# Tuning a minibinder for a Schlesneria HPr protein

The target is an HPr family phosphocarrier protein from Schlesneria.

Target sequence: MSEPTVHRRKVTVVNEQGLHFRPCQLIALAVQQHQSSMIITRGSTRADAKSLLELLALAAEQGTDLELEASGPDAVDVLSEVSELFSRGFQTPNQSH

Starting minibinder: SLGAKAFVEKMLDSLEYVNPPDAVEKAKKAVREMSEEQAEALEAELIEDYLEFKRTGGKGNPLLADASEEELEEMQRRMDEVYEEWRRSR

Every structure and binding effect described here is a computed prediction, not a measurement.

## The helix 2 face and the loop at position 63

Design 1 makes the binder mutations A23R and L63Y. A23 grazes target S51, L53 and E54, while L63 rests against target A28 and L29. How do they alter predicted recognition of the target?

Result: Predicted recognition worsens, so the starting binder remains the incumbent, the best design so far. R23 forms salt bridges with target D48 and E54, and Y63 keeps leucine's contacts while hydrogen-bonding to the backbone of target Q25. These gains don't explain the decline, though the cost of stripping water from polar groups may offset them.

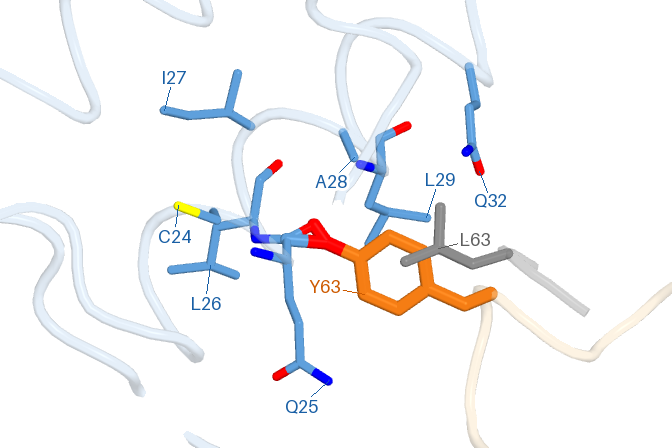
L63Y near target Q25, A28 and L29, with the old side chain in gray, the new one in orange and target residues in blue. Each close-up shows one of several predicted models, with close polar atoms joined by dashes; the text goes by what most predictions agree on, which may be fewer bonds.

## Helix 3 and the target's H20–R22 stretch

Design 2 combines L12Y, K26V and E45D. L12 brushes target L53 and L56, and K26 brushes target E54 and A57. E45 hydrogen-bonds to target H20 and the backbone of F21 and R22. Is this binder likely to be stickier?

Result: No, likely far less sticky. No reliable bound arrangement emerges. A shorter acid, a bulkier residue at 12 or the loss of lysine could each be responsible.

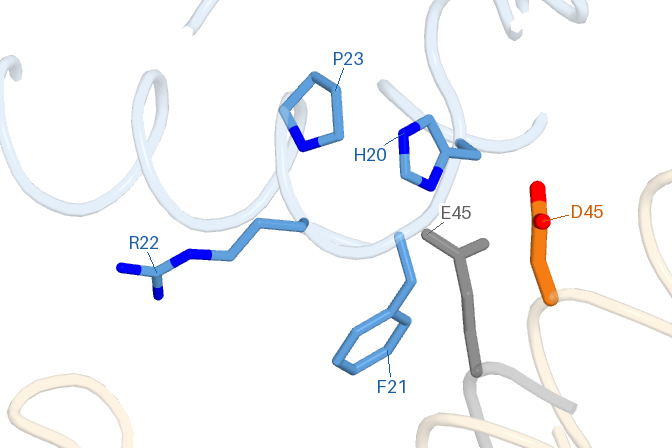
E45D beside target H20, F21 and R22.

Design 3 tries A41L, L42K and E45L. A41 has no lasting target contact, L42 leans on target F21 and L56, and E45 bonds to the target's H20–R22 stretch. How does its predicted binding stack up against the incumbent's?

Result: Far behind in the prediction, with no dependable placement on the target. Leucine cannot make the side-chain hydrogen bonds of E45, and lysine brings a charge to a greasy contact. Either could be costly.

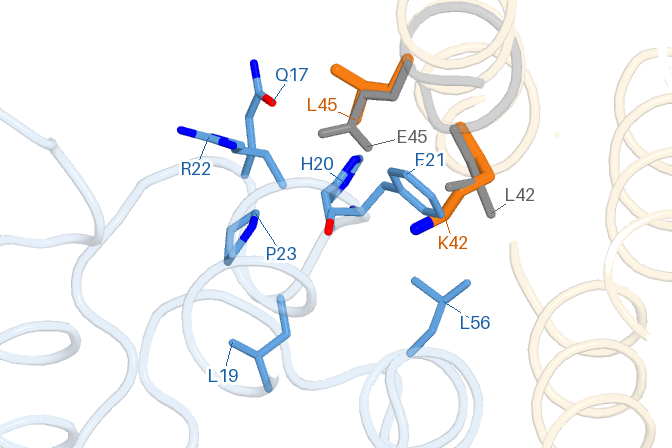
E45L and L42K overlaid on the incumbent's pose, near target H20, F21, R22 and L56.

Design 4 carries L42V, E45R and L63F. These replace the leucine against target F21 and L56, the acid at target H20, and the leucine against target A28 and L29. Is predicted binding stronger or weaker?

Result: Much weaker, by prediction, and the complex is too uncertain to read contacts from. E45R is a plausible culprit, since backbone NH groups need a hydrogen-bond acceptor and arginine offers donors, along with a charge that would repel target R22.

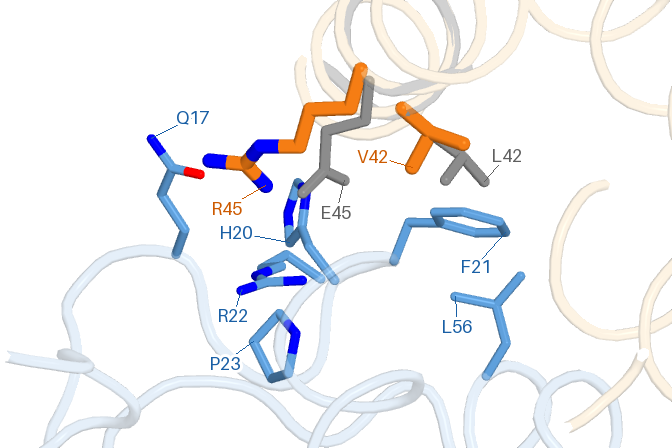
E45R and L42V overlaid on the incumbent's pose, near target H20, F21, R22 and L56.

Design 5 pairs A27W, at an alanine touching target L53, with E45I, at the acid bonded to target H20–R22. Which bin does the prediction choose: stronger binder, weaker binder or no change?

Result: A much weaker predicted binder, with no trustworthy docking. Tryptophan may not fit where a methyl group sat, and isoleucine leaves the target's polar groups without their partner.

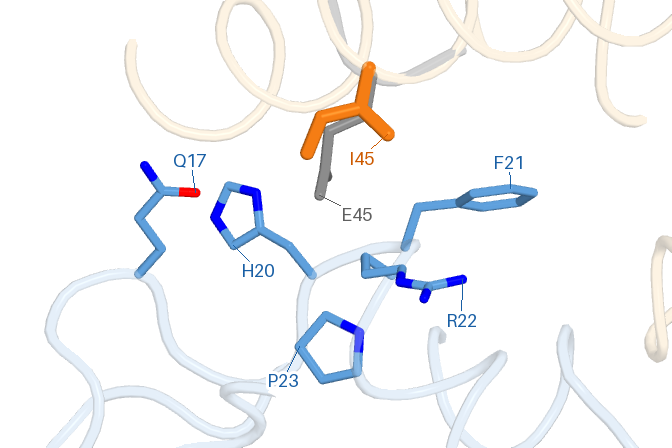
E45I overlaid on the incumbent's pose, beside target H20, F21 and R22.

Design 6 brings A27I, E45A and L63Q. A27 meets target L53, E45 bonds to target H20–R22, and L63 covers target A28 and L29. What happens to modelled recognition?

Result: Modelled recognition worsens sharply, and the binder's position is unresolved. Alanine is too small to clash at 45, so the missing carboxylate is a likelier problem there. Extra bulk at 27 and polarity at 63 may also hurt.

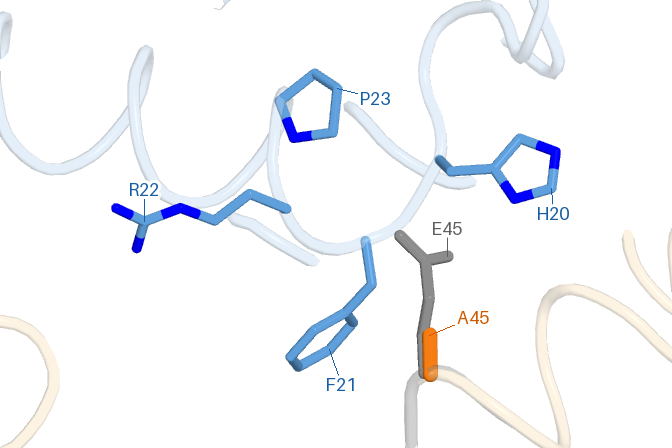
E45A overlaid on the incumbent's pose, beside target H20, F21 and R22.

Design 7 introduces L12V, A30Y and E45K. L12 skims target L53 and L56, A30 sits against target A57, and E45 holds target H20–R22. Should we expect a stickier binder?

Result: No, it is expected to be far less sticky, and no credible complex forms. Lysine reverses the charge at 45, while tyrosine may crowd target A57. Every design lacking an acid at 45 has fallen steeply, though always with other mutations present.

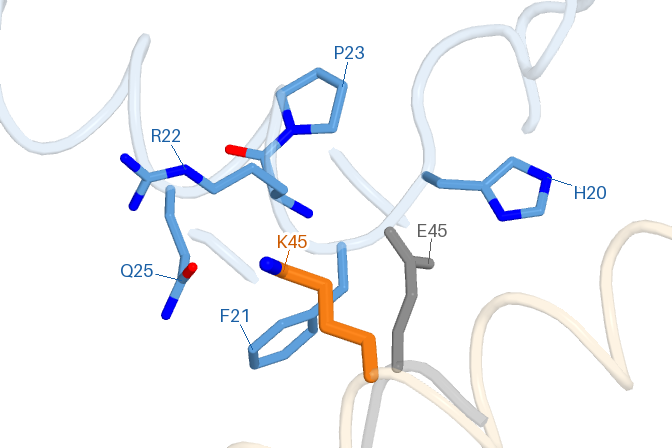
E45K overlaid on the incumbent's pose, near target H20, F21 and R22.

## The hydrophobic patches at target L29 and L53

Design 8 makes L15F and L63F. L15 only just reaches target L53, and L63 lies against target A28 and L29. Where does its predicted binding stand against the incumbent's?

Result: Far ahead in the prediction, making it the new incumbent. F15 settles against target L53, and F63 spans target Q25, A28, L29 and L52. Elsewhere, binder L42 gains contact with target H20 and binder E48 forms a salt bridge with target R22, while binder D49 leaves target F21. The rings probably fill nonpolar space that leucine left open, though their contributions can't be separated.

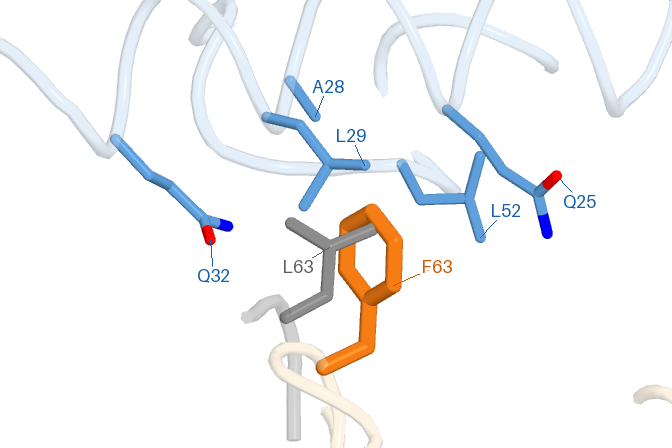
L63F among target Q25, A28, L29 and L52.

## The helix 3 acids and their neighbours

Design 9 combines K10R, E45D and D49E. K10 makes no steady target contact, E45 bonds to target H20–R22, and D49 has a salt bridge to target R22 and a hydrogen bond to target Q25. Does computed binding come out stronger or weaker?

Result: Weaker, as computed. R10 stays clear of the target. D45 keeps the bonds to target H20 and the F21 backbone but loses R22, and E49 trades its polar partners for contact with target F21. Binder E48's salt bridge also disappears. Losing this hold on target R22 probably explains the decline.

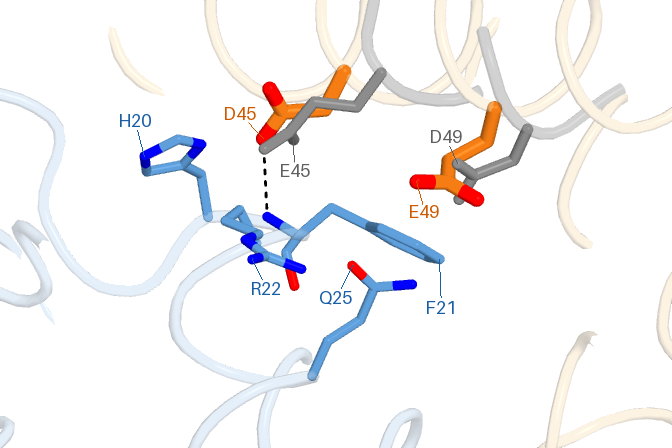
E45D and D49E near target H20, F21, R22 and Q25.

Design 10 tries S35P, L42V and E45D. S35 has no regular target partner, L42 touches target H20, F21 and L56, and E45 bonds to target H20–R22. Is the predicted bin stronger binder, weaker binder or no change?

Result: A stronger predicted binder, and all three mutations carry forward. P35 meets target E61, V42 keeps only target H20, and D45 bonds to target H20 and the backbone of both F21 and R22. Binder F15 now reaches target F21, and binder Q38 hydrogen-bonds to the backbone of target L19 and A60.

Shorter side chains may let helix 3 sit closer. E45D also appeared in designs 2 and 9, so its value seems to depend on its company. With L42V and L63F both now in the incumbent, E45R looks more suspect in design 4.

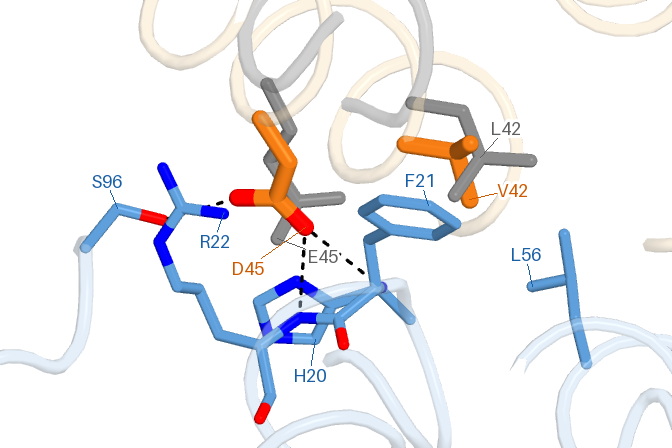
E45D and L42V near target H20, F21, R22 and L56.

## Where helix 2 meets target L53 and A57

Design 11 carries A27Q, L46N and E48F. A27 touches target L53, L46 rests on target F21, and E48 pairs with target R22. How does predicted recognition respond?

Result: Predicted recognition worsens greatly, leaving no reliable pose to inspect. Polar amides replace nonpolar contacts and a salt bridge is removed, any of which could matter.

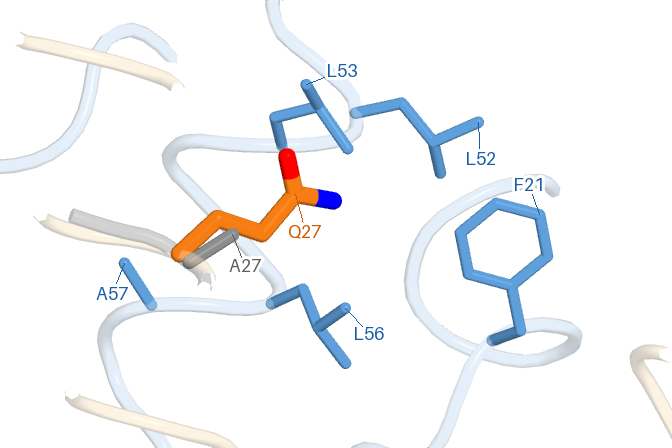
A27Q overlaid on the incumbent's pose, near target L53, L56 and A57.

Design 12 makes A27V, A30F and D49W. The alanines lie against target L53 and A57 respectively, and D49 engages target R22 and Q25. Is a stickier binder likely?

Result: No, likely much less sticky, with an uncertain binding mode. Larger residues may push helix 2 off the target, and tryptophan cannot replace aspartate's salt bridge.

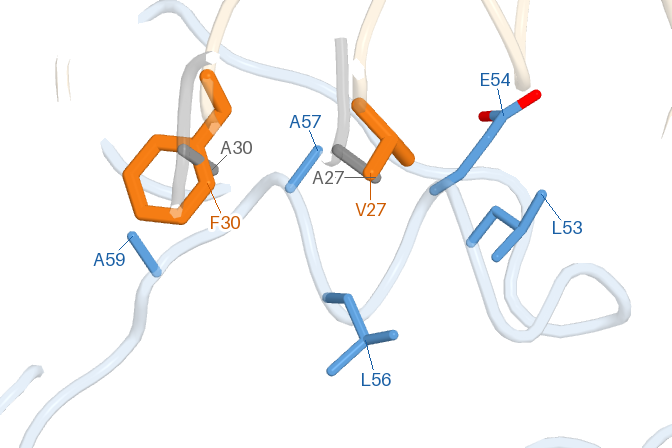
A27V and A30F near target L53, L56 and A57.

Design 13 brings A23G, A30L and F63Y. A23 contacts target L53, A30 contacts target A57, and F63 covers target Q25, A28, L29 and L52. How does its modelled binding compare with the incumbent's?

Result: Far behind in the model, which cannot place it with confidence. Glycine may loosen helix 2, leucine may crowd target A57, and tyrosine adds a hydroxyl to a largely nonpolar site. Y63 also featured in design 1's decline, but neither design isolates it.

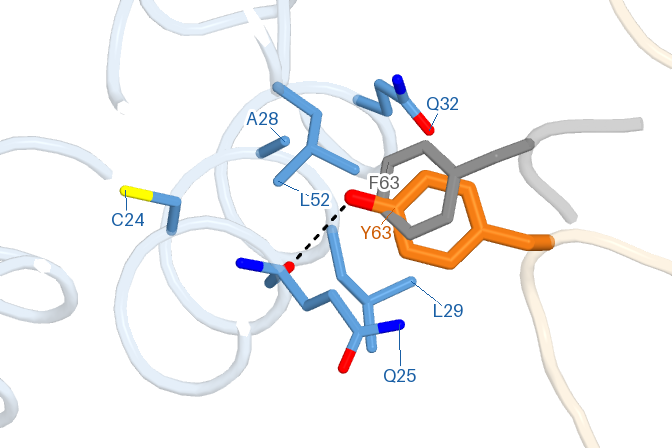
F63Y near target Q25, A28, L29 and L52.

## The rim and the flanking contacts

Design 14 combines K26D, E37K and R78K. K26 grazes target A57, while E37 and R78 have no consistent target contact. Is predicted binding stronger or weaker?

Result: Stronger, by prediction, and this becomes the incumbent. D26 still only grazes target A57, K37 brushes target E16, and K78 stays off the interface. Swapping an acid for a base near E16 may improve the electrostatics, but such faint contacts don't establish a cause.

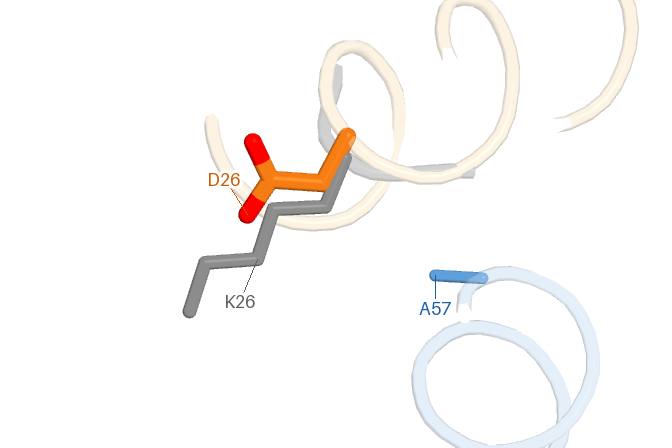
K26D beside target A57.

Design 15 tries V24F, Q38F and D45M. V24 skims target L53, Q38 bonds to the backbone of target L19 and A60, and D45 bonds to target H20–R22. Does the prediction sort it as a stronger binder, a weaker binder or no change?

Result: A far weaker predicted binder, with no convincing fit. Phenylalanine and methionine cannot reproduce the side-chain hydrogen bonds of Q38 and D45, which is the likeliest explanation.

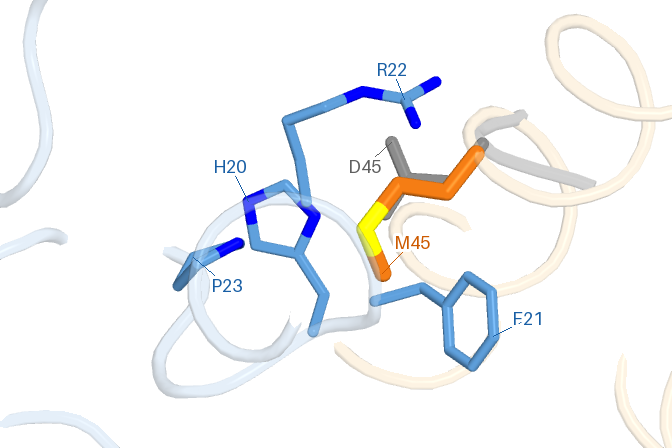
D45M overlaid on the incumbent's pose, beside target H20, F21 and R22.

Design 16 makes N19Y, V24Y and F63W. N19 rests against target L53, V24 lightly touches it, and F63 spans target Q25, A28, L29 and L52. How is computed recognition affected?

Result: Computed recognition worsens. Both tyrosines contact target L53, but binder F15 loses target L53 and F21. W63 gives up target A28, and binder D49 loses its bond to target Q25. Binder L12 gains target F21, yet the bulky rings seem to displace more useful contacts than they add.

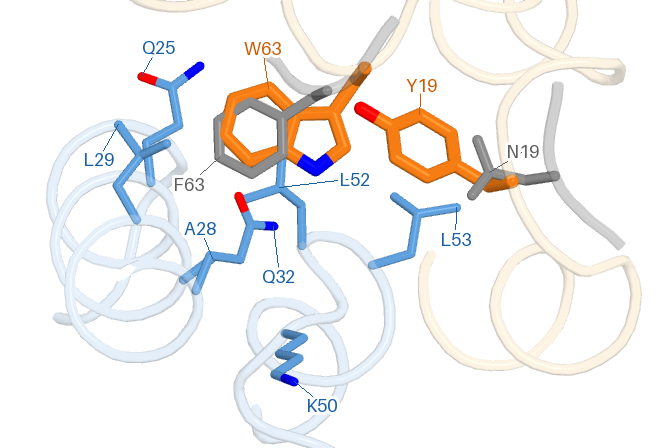
F63W and N19Y near target Q25, A28, L29, L52 and L53.

## What this target wants from a binder

The best design overall is design 14, which carries L15F, K26D, S35P, E37K, L42V, E45D, L63F and R78K. It has a confidently modelled interface and is predicted to bind far better than the starting binder.

Final sequence: SLGAKAFVEKMLDSFEYVNPPDAVEDAKKAVREMPEKQAEAVEADLIEDYLEFKRTGGKGNPFLADASEEELEEMQRKMDEVYEEWRRSR

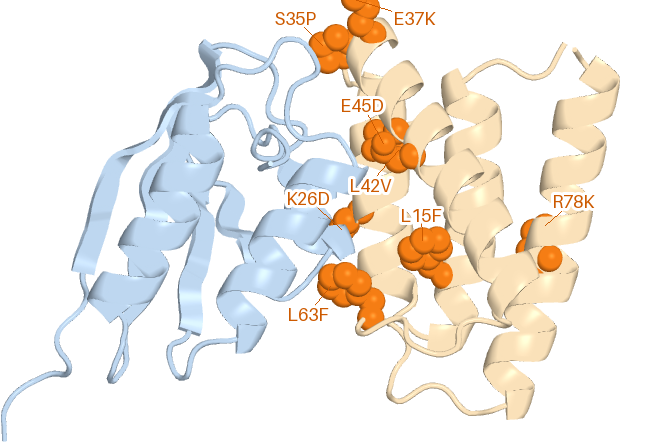
The final complex, with the target in pale blue, the binder in pale orange and side chains that differ from the start as orange spheres.

Because mutations always came in groups, these lessons rest on patterns across designs. Most consistently, the predictions favor an acid at binder position 45, accepting hydrogen bonds from target H20 and the backbone of F21 and R22. Glutamate serves, as does aspartate alongside P35 and V42. Around it, they favor keeping binder E48 and D49 for target R22, and binder Q38 for the backbone of target L19 and A60.

For nonpolar contact, the predictions favor phenylalanine at binder position 15, against target F21 and L53, and at 63, against target Q25, A28, L29 and L52. Binder V42 and L46 cover target H20 and F21, while small alanines at binder positions 23, 27 and 30 suit the close approach to target L53 and A57.

They disfavor designs that put a nonpolar or positive residue at binder position 45, enlarge 27 or 30, lengthen or remove the acid at 49, or put tyrosine, tryptophan or glutamine at 63.